Side-chain substitutions in a minibinder against a TipAS antibiotic-recognition domain

This site on a bacterial TipAS antibiotic-recognition domain-containing protein poses a problem of mixed chemistry. Its helices present methionine, leucine and aromatic side chains beside acidic and basic ones, so a binder has to cover a hydrophobic surface while leaving nearby charges paired or exposed to water. The variants of an 85-residue minibinder compared here have predicted structures, and their binding outcomes are computed from those structures rather than measured.

Target sequence: MSDPKYKRYVTEMFERNREKMMKFMLLNQDYGKDKKGLKEQFDQEGKEIQEIVEEWMGRLCKQMEKGQNGSYSGKLADKFLQEVVKYFTYYHEIGIQFKKGR

Starting binder: MSKKTKLRILLKRLKRYQRILEKFLAGGRSIEEIVEEELEKEEDEEESEEEVEEEVELLKKAGISSPAMVIFILEVLIVRVLQSA

Predicted complex (target, then binder):
């Protein structure tokens, strides 16, 4: 089965930003083991990752609009992000403050 | 754990990932088949079973996505071993 377009965009995003994606994947794994100790670094480095992910997600949604399927944007964005979270398990925790009730 | 024991384990893991990468790049076999074969060769009781299982799961997820992501993940795992040295 050929890869869906959203998976190909995730792959290309990783390859075009190889060093940053590798560093963040390592940090994401370590963050899961020591969230208190790594939260500041995780958010700091994660901010740039979020900017890259949002740029590529935007490119993907824009390409589908050119293909006469402008109503697909929300579903497509969700699939793109689901693929990203496979590799960045804690992606949704970037920049989120955990009060005393962690 | 002594520094010599830690280094021995890390070198063993590095060699394992390098073999997995070589076999995957040679083609003709799924990442799951290659990983299973390589893990059957390993009988080092000092190696963390939890870490190995996490690495295997990540490779399996990448294998569903694309060959390029499998290669990327193998490179990440190699870097992790080198950083642990």

In the starting model, binder helix 4 lays Met69, Phe72, Ile73, Val76 and Val79 across a patch that includes target Phe14, Met21, Met22, Met25, Leu26 and Tyr87. Binder Ser65, Ser66, Glu75 and Arg80 add polar contacts. Each mutant carries one substitution in the binder and is compared with its parent, the best design up to that point.

L58E, in helix 3, is predicted to weaken binding. Binder Leu58 only grazes target Met25, Gln29, Lys86 and Tyr87, yet the glutamate mutant cannot be placed reliably on the target. A charge may be costly in this partly hydrophobic setting.

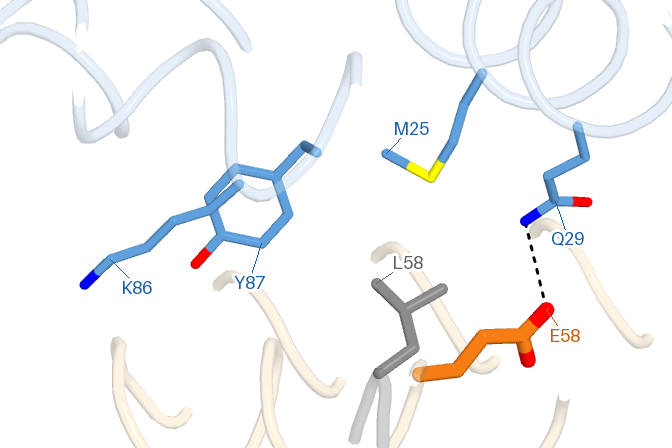
L58E, with the old side chain in gray, the new one in orange, and target Met25, Gln29, Lys86 and Tyr87 in blue. The close-ups each come from a single predicted structure, whose polar contacts are dashed; the description keeps to bonds found in a majority of the models.

I73V, in helix 4, ranks better and becomes the parent. Isoleucine rests against target Met25 and Tyr87, whereas valine, one carbon smaller, retains only Tyr87. Elsewhere, binder Glu51 gains a salt bridge to target Lys33, which suggests that the smaller side chain lets the helices settle differently.

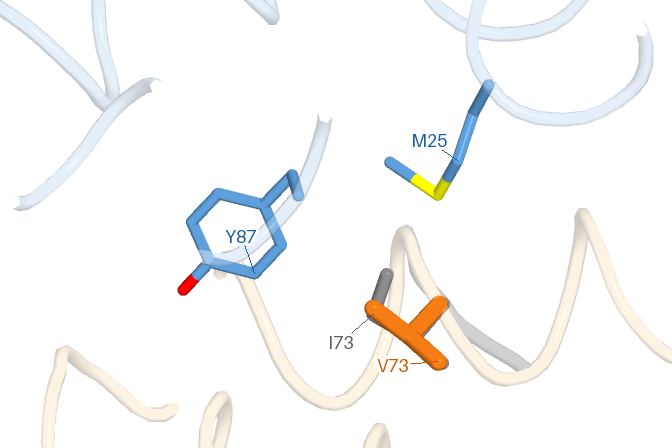
I73V beside target Met25 and Tyr87.

E51I, in helix 3, is computed to be unfavorable. The salt bridge to target Lys33 disappears, and isoleucine finds no lasting partner. Binder Ser65 also loses its hydrogen bonds to target Glu83 and Tyr87, so the charge pair may help to position the whole helix.

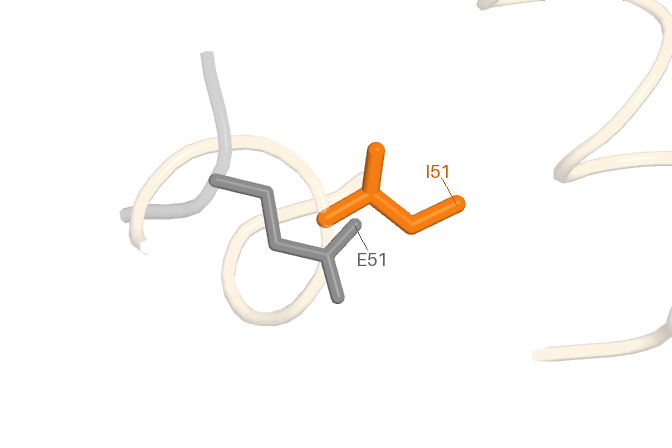
E51I, with the parent superposed on the mutant's pose and no target residue near enough to draw.

L58E, now made in the parent carrying I73V, again ranks worse. Here the leucine lies against target Tyr87, and glutamate leaves the arrangement of the complex uncertain. A carboxylate is probably a poor substitute for hydrocarbon beside that ring.

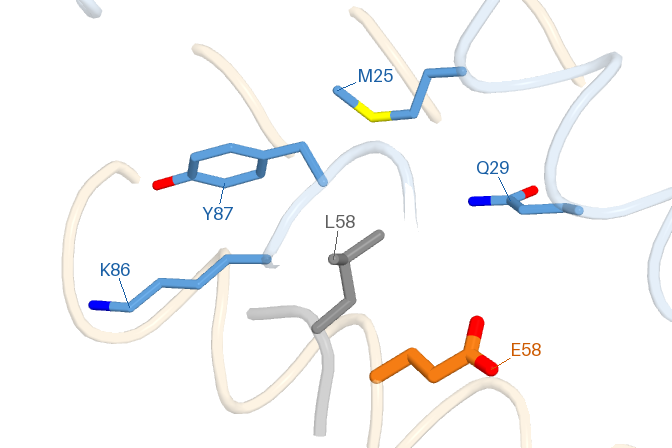
L58E overlaid on the parent's pose, with target Met25, Gln29, Lys86 and Tyr87.

With M69Y, in helix 4, predicted binding is much weaker. Binder Met69 fits against target Phe14 and Tyr87, while the mutant has no dependable bound model. Flexible methionine can plausibly adapt to these rings in a way that rigid, bulkier tyrosine cannot.

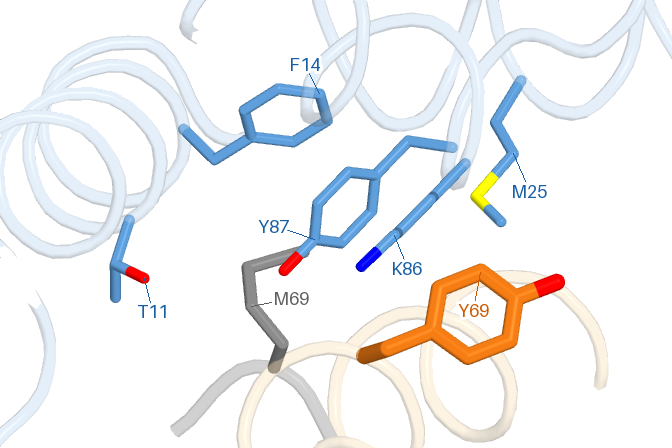
M69Y among target Thr11, Phe14, Met25, Lys86 and Tyr87.

The E22K mutant is less likely to bind, by the model. Binder Glu22 sits in helix 1 and makes no persistent contact with the target, but the lysine version docks without confidence. The contacts do not explain this, although reversing a charge could affect the binder's own fold.

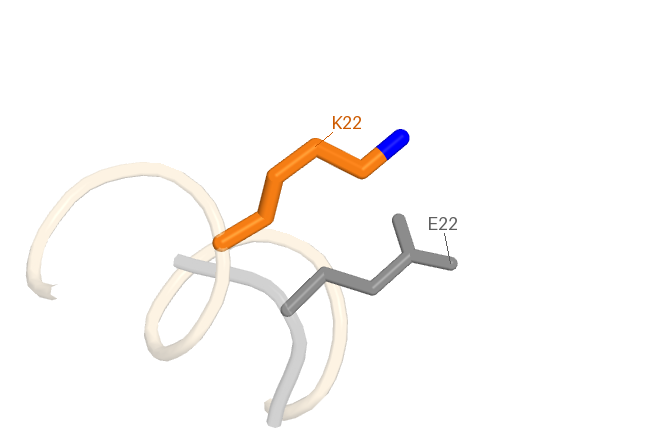
E22K overlaid on the parent's pose, with no target residue close enough to show.

L58A ranks far worse. Alanine removes most of the side chain that meets target Tyr87, and no reliable pose remains. Since both glutamate and alanine fare poorly, this position appears to need hydrophobic bulk, whether to cover the target or to support the binder's helices.

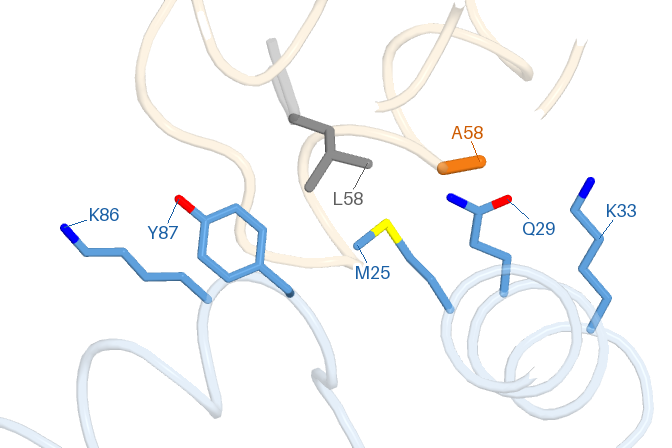
L58A overlaid on the parent's pose, with target Met25, Gln29, Lys33, Lys86 and Tyr87.

R80Y, in helix 4, is predicted to weaken binding greatly. Binder Arg80 lies along target Leu26, hydrogen-bonds to its backbone and to target Gln29, and forms a salt bridge with target Asp30. The mutant's placement is uncertain, presumably because tyrosine lacks the charge and multiple donors that sustain this network.

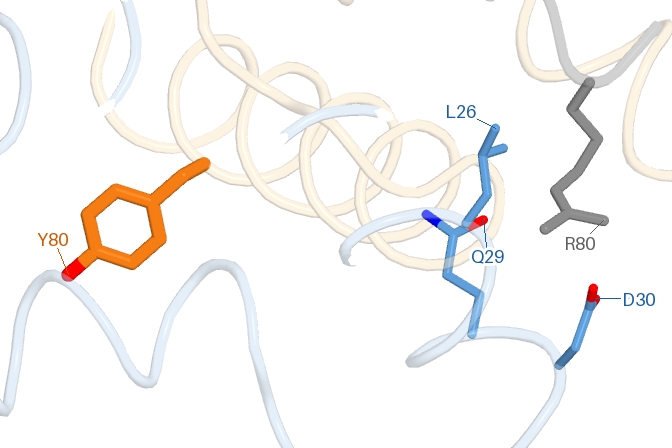
R80Y overlaid on the parent's pose, with target Leu26, Gln29 and Asp30.

I64E, in helix 3, is predicted to strengthen binding and is carried forward with I73V. The residue keeps its backbone hydrogen bond to target Lys7 and adds a salt bridge to target Lys86, against which binder Lys61 now also rests. The gain likely comes from giving the target lysine an acidic partner.

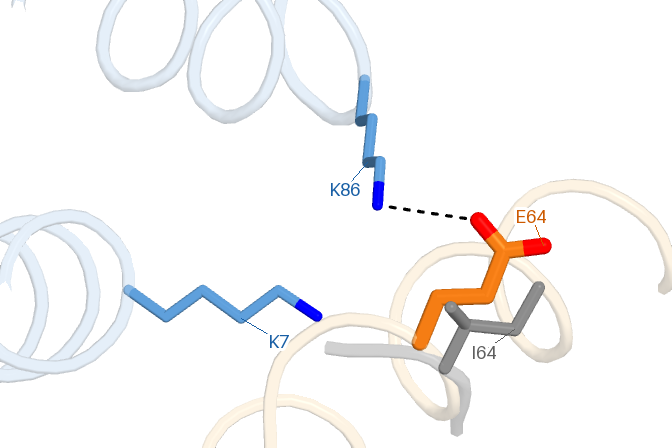
I64E with target Lys7 and Lys86.

F72D, in helix 4, is computed to be strongly unfavorable. The phenylalanine ring nestles among target Phe14, Arg18, Met21, Met22 and Met25, and with aspartate the model finds no convincing complex. A short, charged side chain would leave this largely nonpolar surface uncovered and be costly to bury.

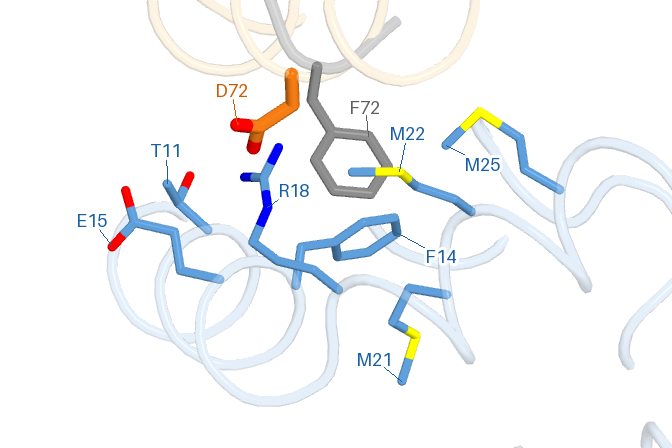
F72D amid target Thr11, Phe14, Glu15, Arg18, Met21, Met22 and Met25.

V79S, in helix 4, leaves the ranking about the same and is not kept. In this parent, valine only brushes target Met22 and Leu26, as does the serine that replaces it. So marginal a contact seems not to require a hydrophobic residue.

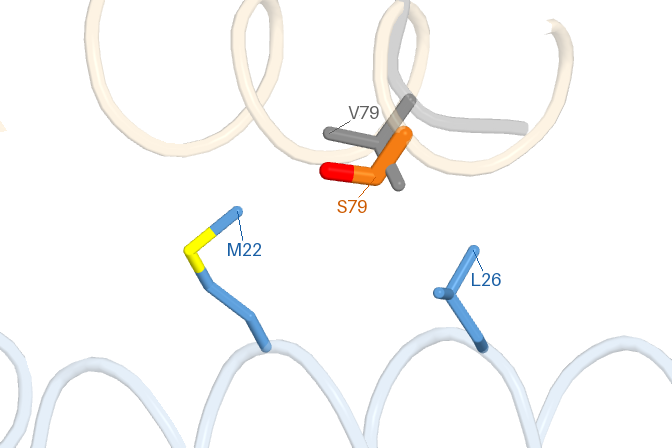
V79S near target Met22 and Leu26.

K61R, in helix 3, makes little difference to predicted binding, and the parent retains lysine. Both side chains lean on target Lys86, and arginine adds a hydrogen bond to its backbone. That bond may do no more than replace one to water.

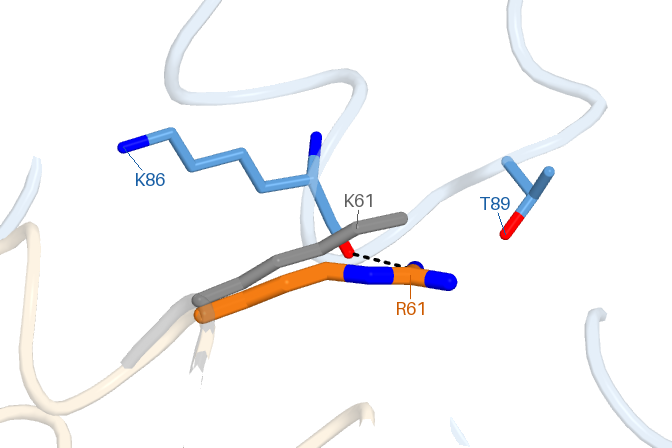
K61R beside target Lys86 and Thr89.

The S65Y mutant is far less likely to bind, by the model. Binder Ser65, at the end of helix 3, hydrogen-bonds to target Glu83 and Tyr87, whereas the mutant has no well-defined pose. Tyrosine also has a hydroxyl, but its ring probably carries that group past these partners and crowds the site.

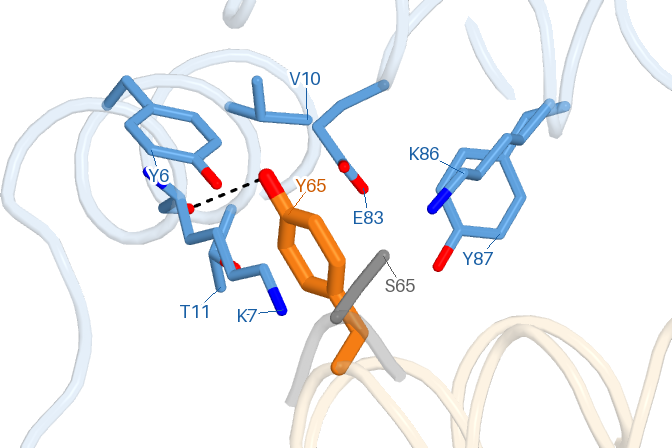
S65Y among target Tyr6, Lys7, Val10, Thr11, Glu83, Lys86 and Tyr87.

Q83V, in helix 4 near the binder's C terminus, is computed to be favorable, making I64E/I73V/Q83V the parent. Glutamine has only a glancing contact with target Leu26, and valine has no consistent target contact. The interface offers no direct explanation for the gain.

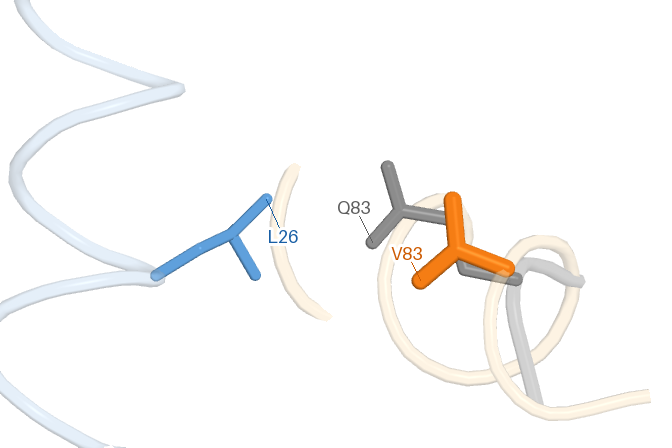
Q83V near target Leu26.

Predicted binding is much weaker with F72E. The ring's extensive packing is lost, and the new carboxylate sits close to target Glu15, where repulsion is expected. Binder Val79 picks up a contact with target Met22, which does not compensate. As aspartate fares similarly, the shared cause is probably the exchange of a large nonpolar group for a negative charge.

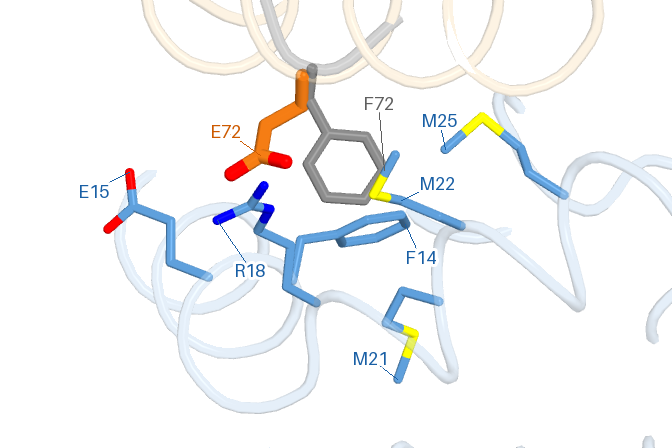
F72E with target Phe14, Glu15, Arg18, Met21, Met22 and Met25.

M69V ranks far worse than the parent. Methionine here reaches target Thr11, Phe14 and Tyr87, of which valine keeps only Tyr87. A new hydrogen bond from the backbone of binder Lys61 to that tyrosine does not offset the loss. Taken with M69Y, this suggests that the position needs both reach and flexibility.

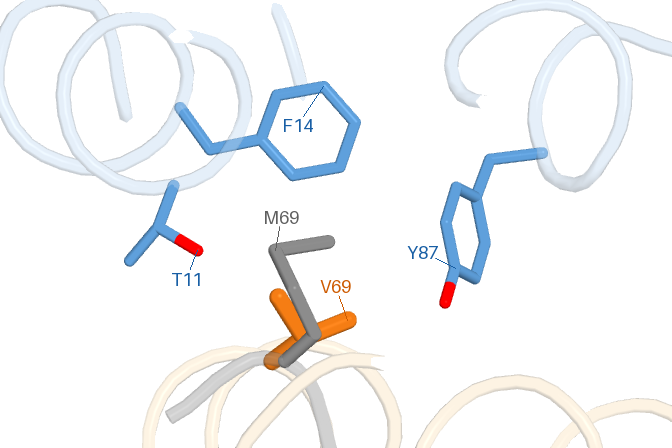
M69V beside target Thr11, Phe14 and Tyr87.

K41N, in helix 2, is computed to be about neutral and is not carried forward. Neither lysine nor asparagine engages the target in any sustained way, consistent with a position outside the interface.

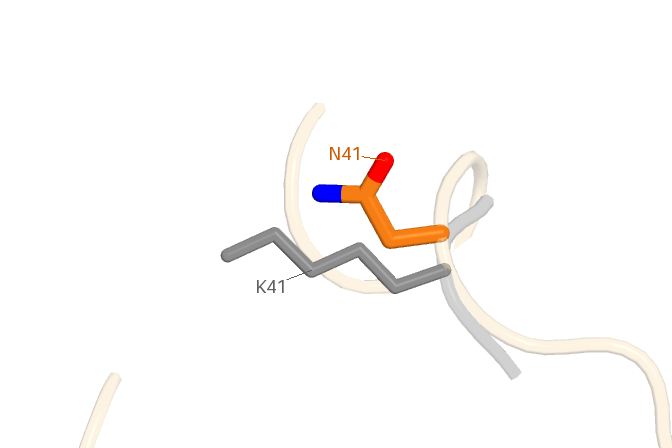
K41N, with no target residue near enough to appear.

A68K, in helix 4, ranks about level with the parent, which keeps alanine. The alanine scarcely reaches target Thr11 and Glu15. Lysine settles against the threonine but forms no salt bridge with the glutamate, which may be why its charge brings no benefit.

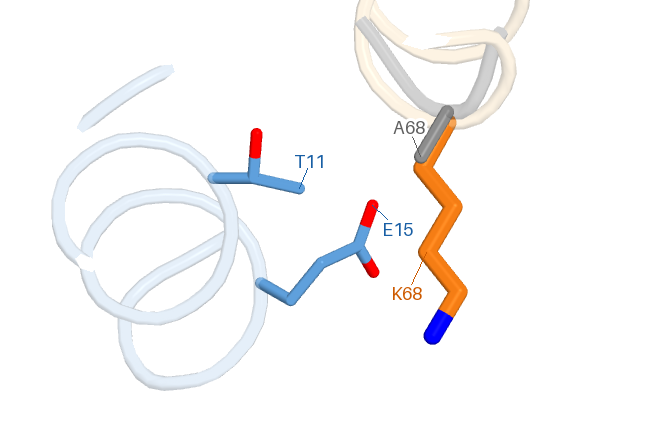
A68K near target Thr11 and Glu15.

R80Y, repeated in the I64E/I73V/Q83V parent, again gives much weaker predicted binding. Tyrosine still touches target Leu26 and hydrogen-bonds to target Asp30, and binder Val79 gains contact with target Met22. However, the salt bridge is gone, along with the contacts to target Gln29 and the hydrogen bond to the Leu26 backbone. A neutral hydroxyl apparently replaces only a small part of what arginine provides.

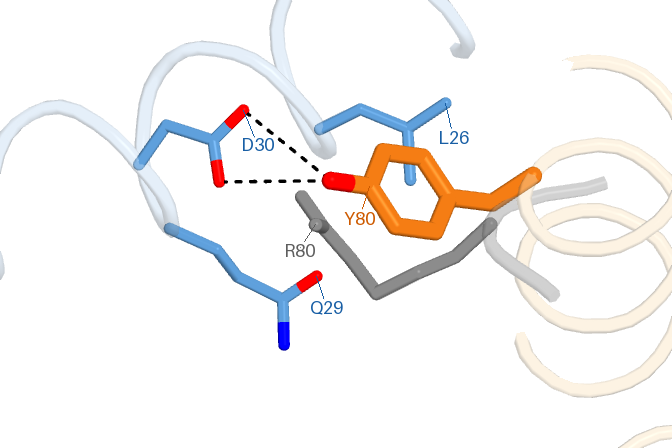
R80Y with target Leu26, Gln29 and Asp30.

The best design of the series is I64E/I73V/Q83V, which ranks far better than the start and has a confidently predicted interface.

Final binder: MSKKTKLRILLKRLKRYQRILEKFLAGGRSIEEIVEEELEKEEDEEESEEEVEEEVELLKKAGESSPAMVIFVLEVLIVRVLVSA

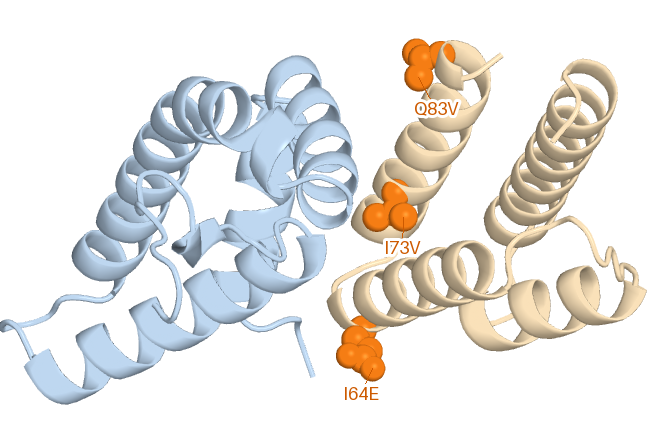
The final complex, with the target in pale blue, the binder in pale orange and the I64E/I73V/Q83V side chains as orange spheres.

For this target, the predictions favor a closely fitted hydrophobic center. On the binder, this means aromatic Phe72 against target Phe14 and the methionine cluster, long and flexible Met69 against target Phe14 and Tyr87, and Leu58 and compact Val73 against that same tyrosine. Binder Val76, which is not varied, covers target Met22, Met25 and Leu26.

Around this center, the predictions favor matched polar groups. Binder Arg80 engages target Leu26, Gln29 and Asp30, and the small binder Ser65 bonds to target Glu83 and Tyr87. Binder Glu51 and Glu64 pair with target Lys33 and Lys86, respectively. Binder Ser66 and Glu75 also meet target Thr11 and Arg18, though their importance is untested.

The changes to avoid in the binder are acidic residues at 58 or 72, shortening at 58 or 69, tyrosine at 65, 69 or 80, and loss of the charge pair at 51. Binder positions 41, 61, 68 and 79 tolerate the substitutions tried, and extra contacts at 61 or 68 bring no predicted gain. The model also prefers glutamate to lysine at binder position 22 and valine to glutamine at 83, for reasons the target contacts do not reveal.